# Changing a minibinder against a carboxypeptidase regulatory-like domain

The surface this binder covers is a stretch of beta strands with loops around them. The strands offer mostly small side chains, along with a histidine, an isoleucine and a tryptophan, while the loops add glycines, a leucine and several charged groups. The target is a carboxypeptidase regulatory-like domain-containing protein from Planctomycetaceae, and the design is a 78-residue minibinder.

Target sequence: MKFSGYSMIVPCCIFLLMTGCSGGAPEFSEKLTPVTGTVTVNGKPTPGVAVTFTPEAGTSGTGGHAVTDEQGKYQVLHRTDQAGIQPGKYLVTFSKITQKDGTPIPEGKGLADVDWMQGIPPQYSKAENSKVKAEIAETPANIDFELKF

Starting binder: QASRRRSALVEVRAGGKRRPDTIVLRGERSPPALMRDAAIYFFHQYGREYAPIELTATDKDGRARRATAESAEDVRDQ

Every structure and binding outcome here comes from computation, with nothing measured in the lab. Each variant is made from the running best, initially the starting binder, and compared with it. Changes always refer to the binder.

1. Binding to the target under I40L is predicted to be impaired. Ile40, on the binder's first helix, rests against the target's Leu111, Ala112 and Trp116, and leucine meets the same residues. The contacts don't explain the loss, though branching farther from the backbone may fit this hydrophobic patch less well.

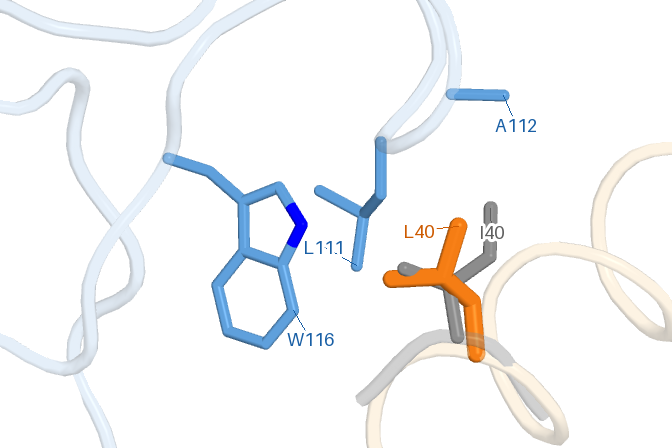
I40L, with the old side chain in gray, the new one in orange, and target residues Leu111, Ala112 and Trp116 in blue. Only one of the repeated predictions is pictured each time, with dashes for its possible hydrogen bonds; the text goes by what most predictions agree on, which may be fewer bonds.

2. After D21P, the binder is expected to bind more loosely. Asp21, on its second strand, only grazes the target's Ser125, Lys126 and Ala127, and proline makes no lasting contact. The binder shifts, its Leu9 leaving target Arg79 and its Pro20 leaving target Thr54 and Ala127. A second proline in a row may distort the strand.

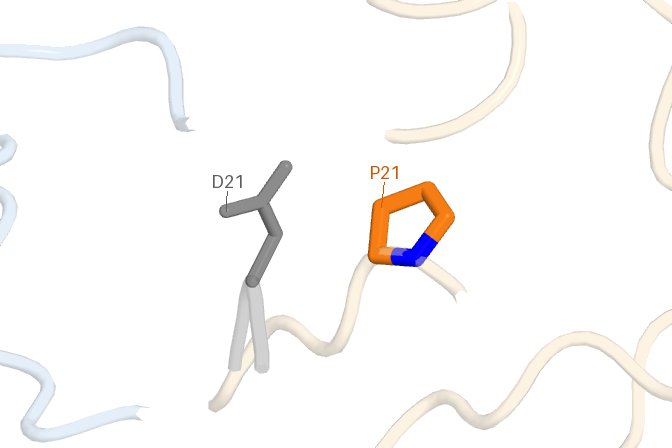
D21P, with the old binder laid onto the new pose and no target residue close enough to draw.

3. P20F: predicted binding holds steady versus the running best. Pro20, also on the second strand, lies against the target's Thr54 and Ala127, whereas phenylalanine merely brushes target Glu128. Giving up the proline's contacts seems to cost little, but the change is not kept.

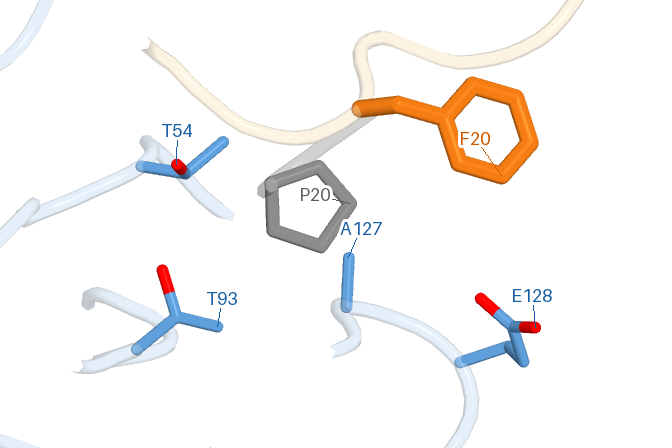
P20F with target residues Thr54, Thr93, Ala127 and Glu128.

4. Modelled binding under I40K is severely impaired. Like isoleucine, lysine reaches from the helix to the target's Leu111 and Ala112, but it loses Trp116. The likely problem is a charged group in a greasy patch, together with the lost packing against the tryptophan ring.

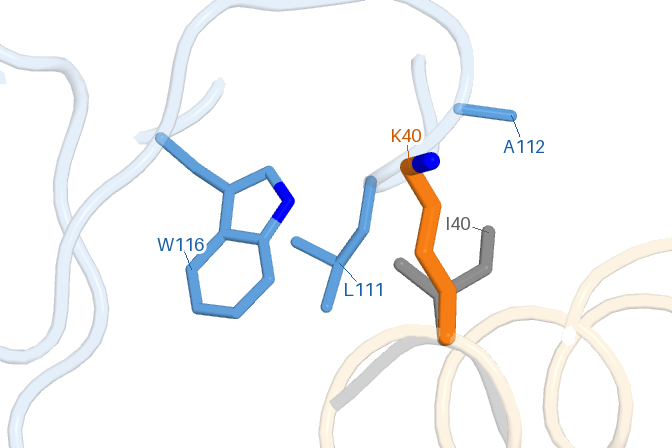
I40K with target residues Leu111, Ala112 and Trp116.

5. After H44M, the binder is predicted to bind far more loosely. His44, a helical turn beyond Ile40, leans on the target's Trp116. Methionine touches target Ile97, Trp116 and Gln118, and its backbone hydrogen bonds to Lys126, but the whole binder now sits differently. More contacts at one position need not make a better interface overall.

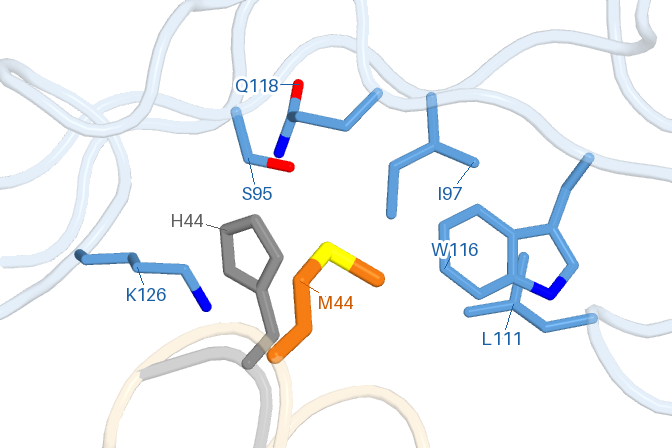
H44M, with the old binder laid onto the new pose, among target residues including Ile97, Trp116, Gln118 and Lys126.

6. K60H: computed binding stays level with the running best. Lys60 sits in a binder loop with no stable hold on the target, and histidine only skims target Asp81. Little is gained or lost at the interface, and lysine stays.

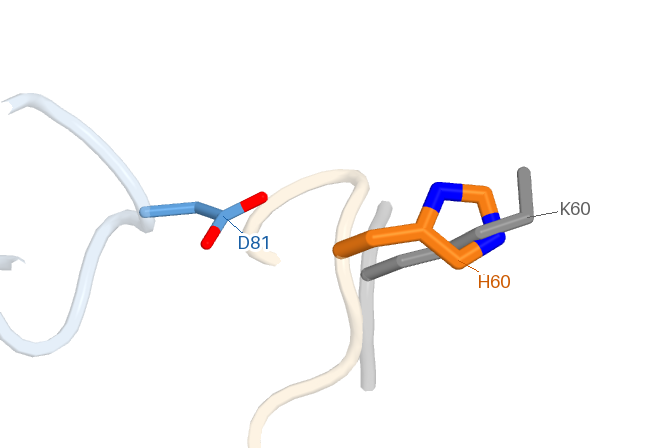
K60H with target residue Asp81.

7. Binding under D37E is predicted to be impaired. Asp37, on the first helix, fits against the target's Gly110 and Leu111 and hydrogen bonds to the Leu111 backbone. Glutamate does the same, but the binder moves and its Pro20 loses target Thr54. Keeping that bond with a longer side chain may push the rest of the binder out of place.

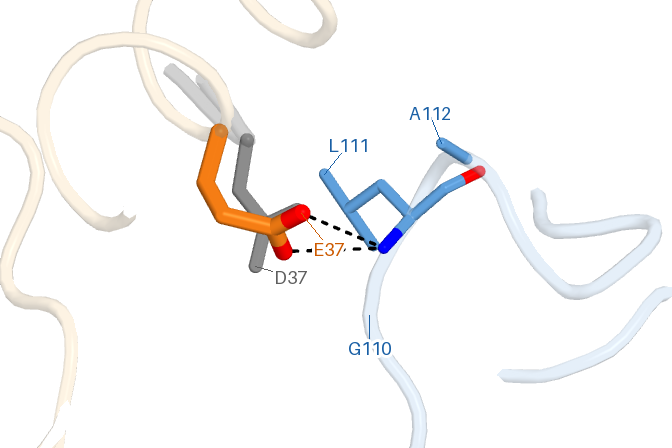
D37E with target residues Gly110, Leu111 and Ala112.

8. After P20F+H44M, the binder is expected to bind as before. In a shifted pose, its Phe20 keeps target Thr54 but not Ala127, and its Met44 rests on target Trp116 as histidine does. Since H44M alone fares so poorly, phenylalanine appears to offset it, perhaps by changing how the binder settles. Neither change is carried forward.

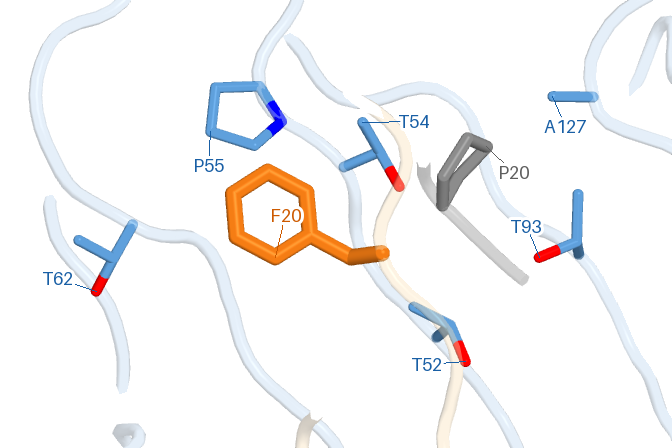
P20F, from the P20F+H44M variant, with target residues including Thr54, Pro55, Thr62 and Ala127.

9. R19F: predicted binding improves over the running best. Neither arginine nor phenylalanine at this second-strand position keeps in touch with the target, so the effect is presumably indirect. The binder shifts, the backbone of its Asp59 gains a hydrogen bond to target Arg79, and its Lys60 meets target Thr80. This variant becomes the running best.

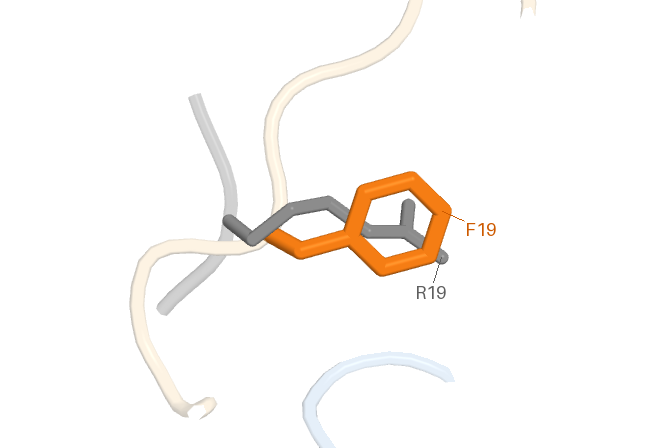
R19F, with no target residue near enough to be shown.

10. Modelled binding under Y41M is impaired. Tyr41, on the first helix, lies against the target's Ile97 and Trp116 and hydrogen bonds to Gln118. Methionine keeps the packing and adds target Leu111, but loses that bond. The binder also shifts: its Glu11 gains a salt bridge to target Arg79, while its Arg6 loses hydrogen bonds to target His65 and Arg79, and its Asp59 loses the bond to Arg79. Tyrosine's hydroxyl may help fix the orientation.

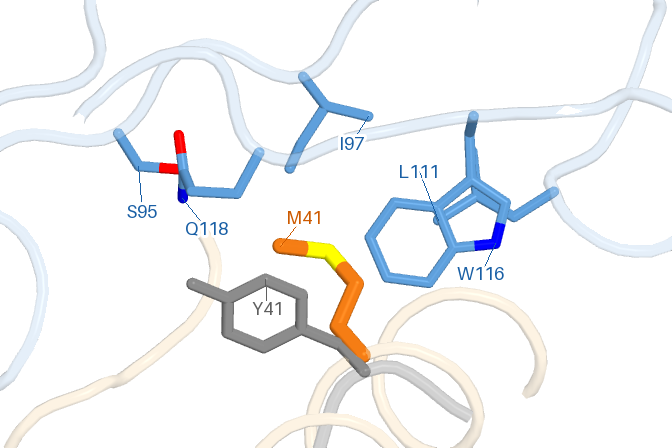
Y41M with target residues Ser95, Ile97, Leu111, Trp116 and Gln118.

11. After D21I, the binder is predicted to bind tighter. Neither residue at position 21 holds a contact here, but the pose adjusts. Binder Arg5 takes over from Arg6 in a salt bridge with target Asp81, and Arg6 moves from target His65 and Arg79 to Val67. Isoleucine suits strands better than aspartate or proline, which could explain both results at this position. D21I joins R19F in the running best.

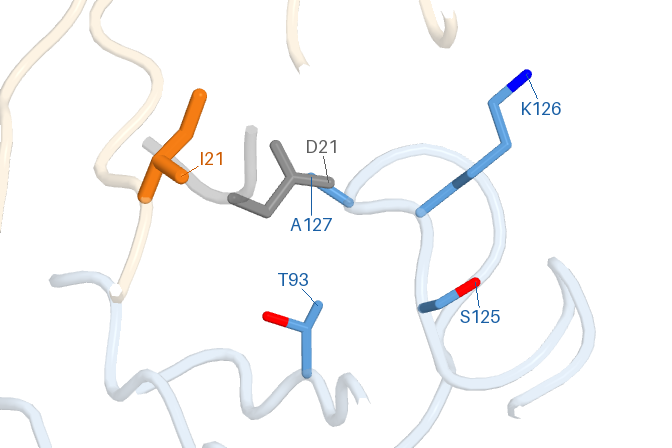
D21I with target residues Thr93, Ser125, Lys126 and Ala127.

12. R5K+R36L: computed binding holds steady versus the running best. Lysine at loop position 5 preserves arginine's positive charge and its salt bridge to target Asp81. On the helix, Arg36 has no lasting contact, and leucine just grazes target Ala112. Binder Tyr50 gains a hydrogen bond to target Glu128, but with no net benefit the pair is set aside.

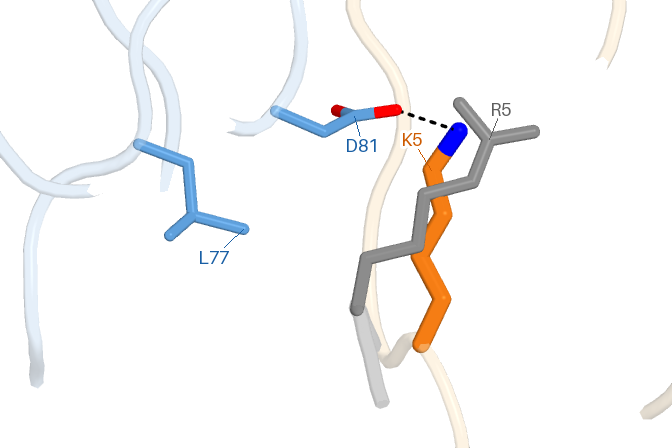
R5K, from the R5K+R36L variant, with target residues Leu77 and Asp81.

13. Binding under R6N is predicted to be preserved. The binder's loop residue Arg6 hydrogen bonds to the backbone of target Val67 and Thr68 and lies against Val67 and Asp69. The shorter asparagine hardly reaches Val67. Either those contacts matter little, or the bond from binder Tyr50 to target Glu128, which appears again, makes up for them. Arginine stays.

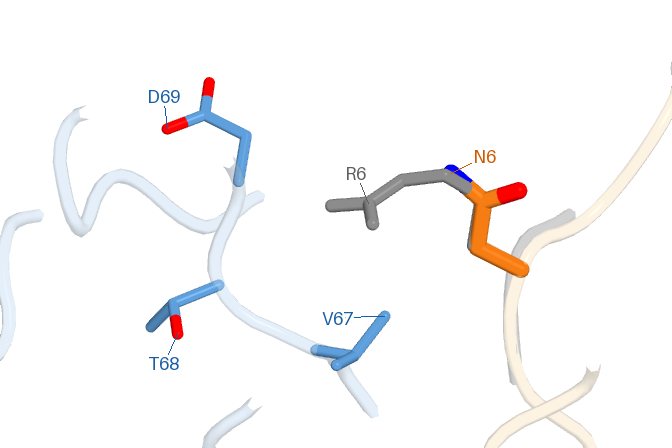
R6N with target residues Val67, Thr68 and Asp69.

14. After L9F, the binder is expected to bind much as before. Leu9, on its first strand, nestles against the target's His65 and Arg79. Phenylalanine keeps both and extends to target Thr62. There seems to be room for a larger hydrophobic group but no reward for it, and leucine is retained.

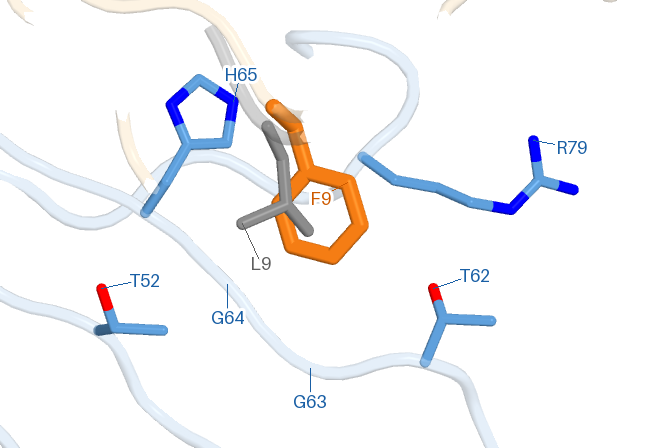
L9F with target residues including Thr62, His65 and Arg79.

15. R5K: predicted binding stays level with the running best. Without R36L, the lysine makes no stable contact, so the salt bridge to target Asp81 disappears, while binder Glu11 picks up target Thr62. The bridge therefore looks dispensable, as exposed charge pairs often are. The running best is unchanged.

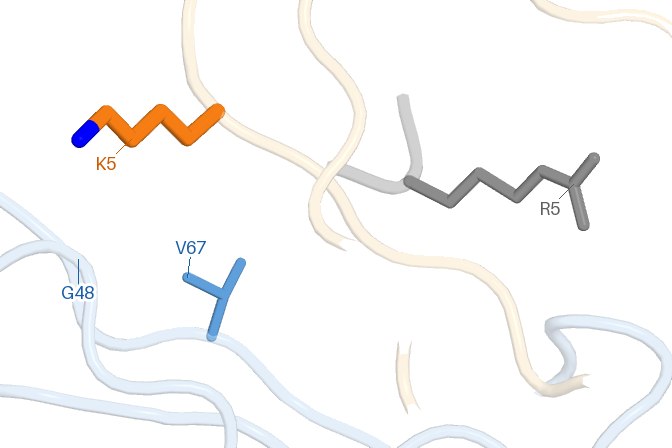
R5K, with the old binder laid onto the new pose, and target residues Gly48 and Val67.

16. Computed binding under S7N+A8V is impaired. On the first strand, asparagine keeps serine's hydrogen bond to target His65 and its contact with Val67, and adds Ala66. Valine, like alanine, only brushes His65. Nearby, binder Arg5 leaves target Asp81 for Gly48 and Glu70, and binder Arg6 lets go of Val67. That rearrangement may contribute, but the loss cannot be assigned to either change alone.

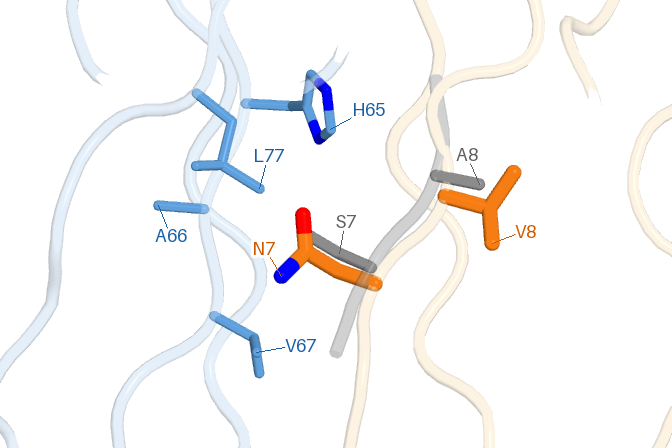
S7N+A8V with target residues His65, Ala66, Val67 and Leu77.

17. After I40V, the binder is predicted to bind as before. Valine is smaller than isoleucine yet still covers the target's Leu111, Ala112 and Trp116. Both are hydrophobic and branch at the beta carbon, so the earlier losses with leucine and lysine suggest that this patch prefers that shape. Isoleucine remains in place.

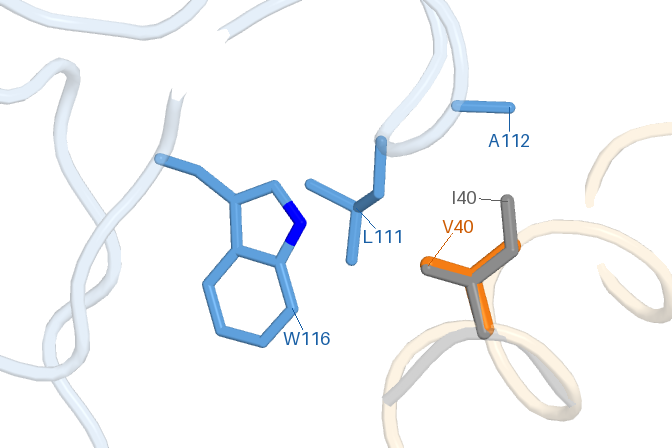
I40V, with the old binder laid onto the new pose, and target residues Leu111, Ala112 and Trp116.

18. P20F+V24P: modelled binding improves over the running best. Where binder Pro20 meets target Thr52 and Thr54, phenylalanine spreads across Thr54, Pro55, Thr62 and Gly63, small residues that plausibly leave room for a ring. Farther along the second strand, Pro24 touches target Val67 as valine does. Binder Leu9 gains target Gly63 and Gly64, and binder Tyr41 gains a hydrogen bond to target Ser95. In exchange, the binder loses Arg6's hydrogen bond and Ser7's packing at target Val67, and Gln45's backbone bond to target Lys126. P20F alone is neutral in the starting binder and V24P is never tried alone, so the credit goes to the pair, and both are kept.

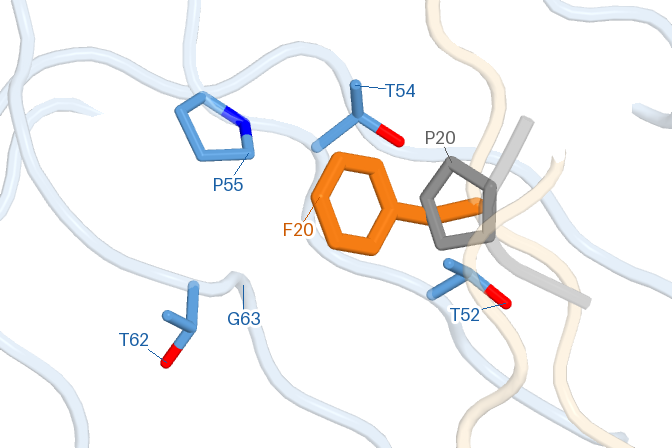
P20F, from the P20F+V24P variant, with target residues Thr52, Thr54, Pro55, Thr62 and Gly63.

The best design overall is R19F+P20F+D21I+V24P, with every retained change on the second strand. It is predicted to bind far better than the starting binder, and its interface is modelled with confidence.

Final binder: QASRRRSALVEVRAGGKRFFITIPLRGERSPPALMRDAAIYFFHQYGREYAPIELTATDKDGRARRATAESAEDVRDQ

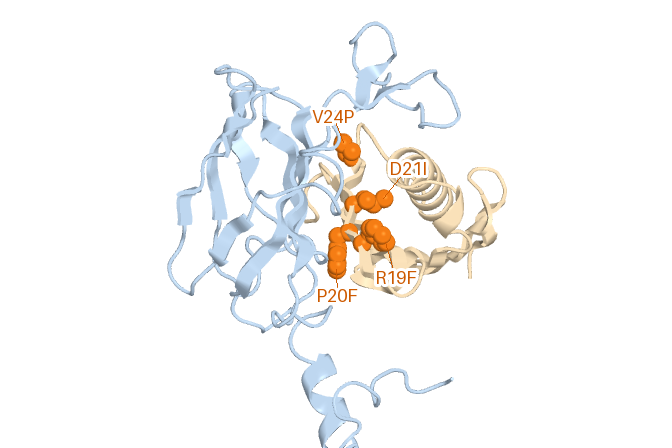
The whole final complex, with the target in pale blue, the binder in pale orange, and side chains that differ from the start as orange spheres.

For this target, the predictions favor a binder helix laid across the patch formed by Ile97, Leu111, Ala112 and Trp116. On that helix they favor a short aspartate at 37 to bond with the target backbone, isoleucine or valine at 40, and tyrosine at 41 to combine ring packing with hydrogen bonds to target Ser95 and Gln118. Histidine is the safer choice at 44.

On the binder's strands, the predictions favor leucine or phenylalanine at 9, and Phe20 together with Pro24. Between those two, binder Thr22 hydrogen bonds to target Thr52, though no variant tests it. Phenylalanine at 19 and isoleucine at 21 are favored even without steady contact, while loop positions 5, 6 and 60 tolerate the substitutions tried.

The predictions argue against lysine or leucine at 40, a longer acid at 37, methionine at 41, proline at 21, the S7N+A8V pair, and H44M on its own. Several of these keep or add local contacts while the rest of the binder moves, so a change is best judged by what happens across the whole modelled interface.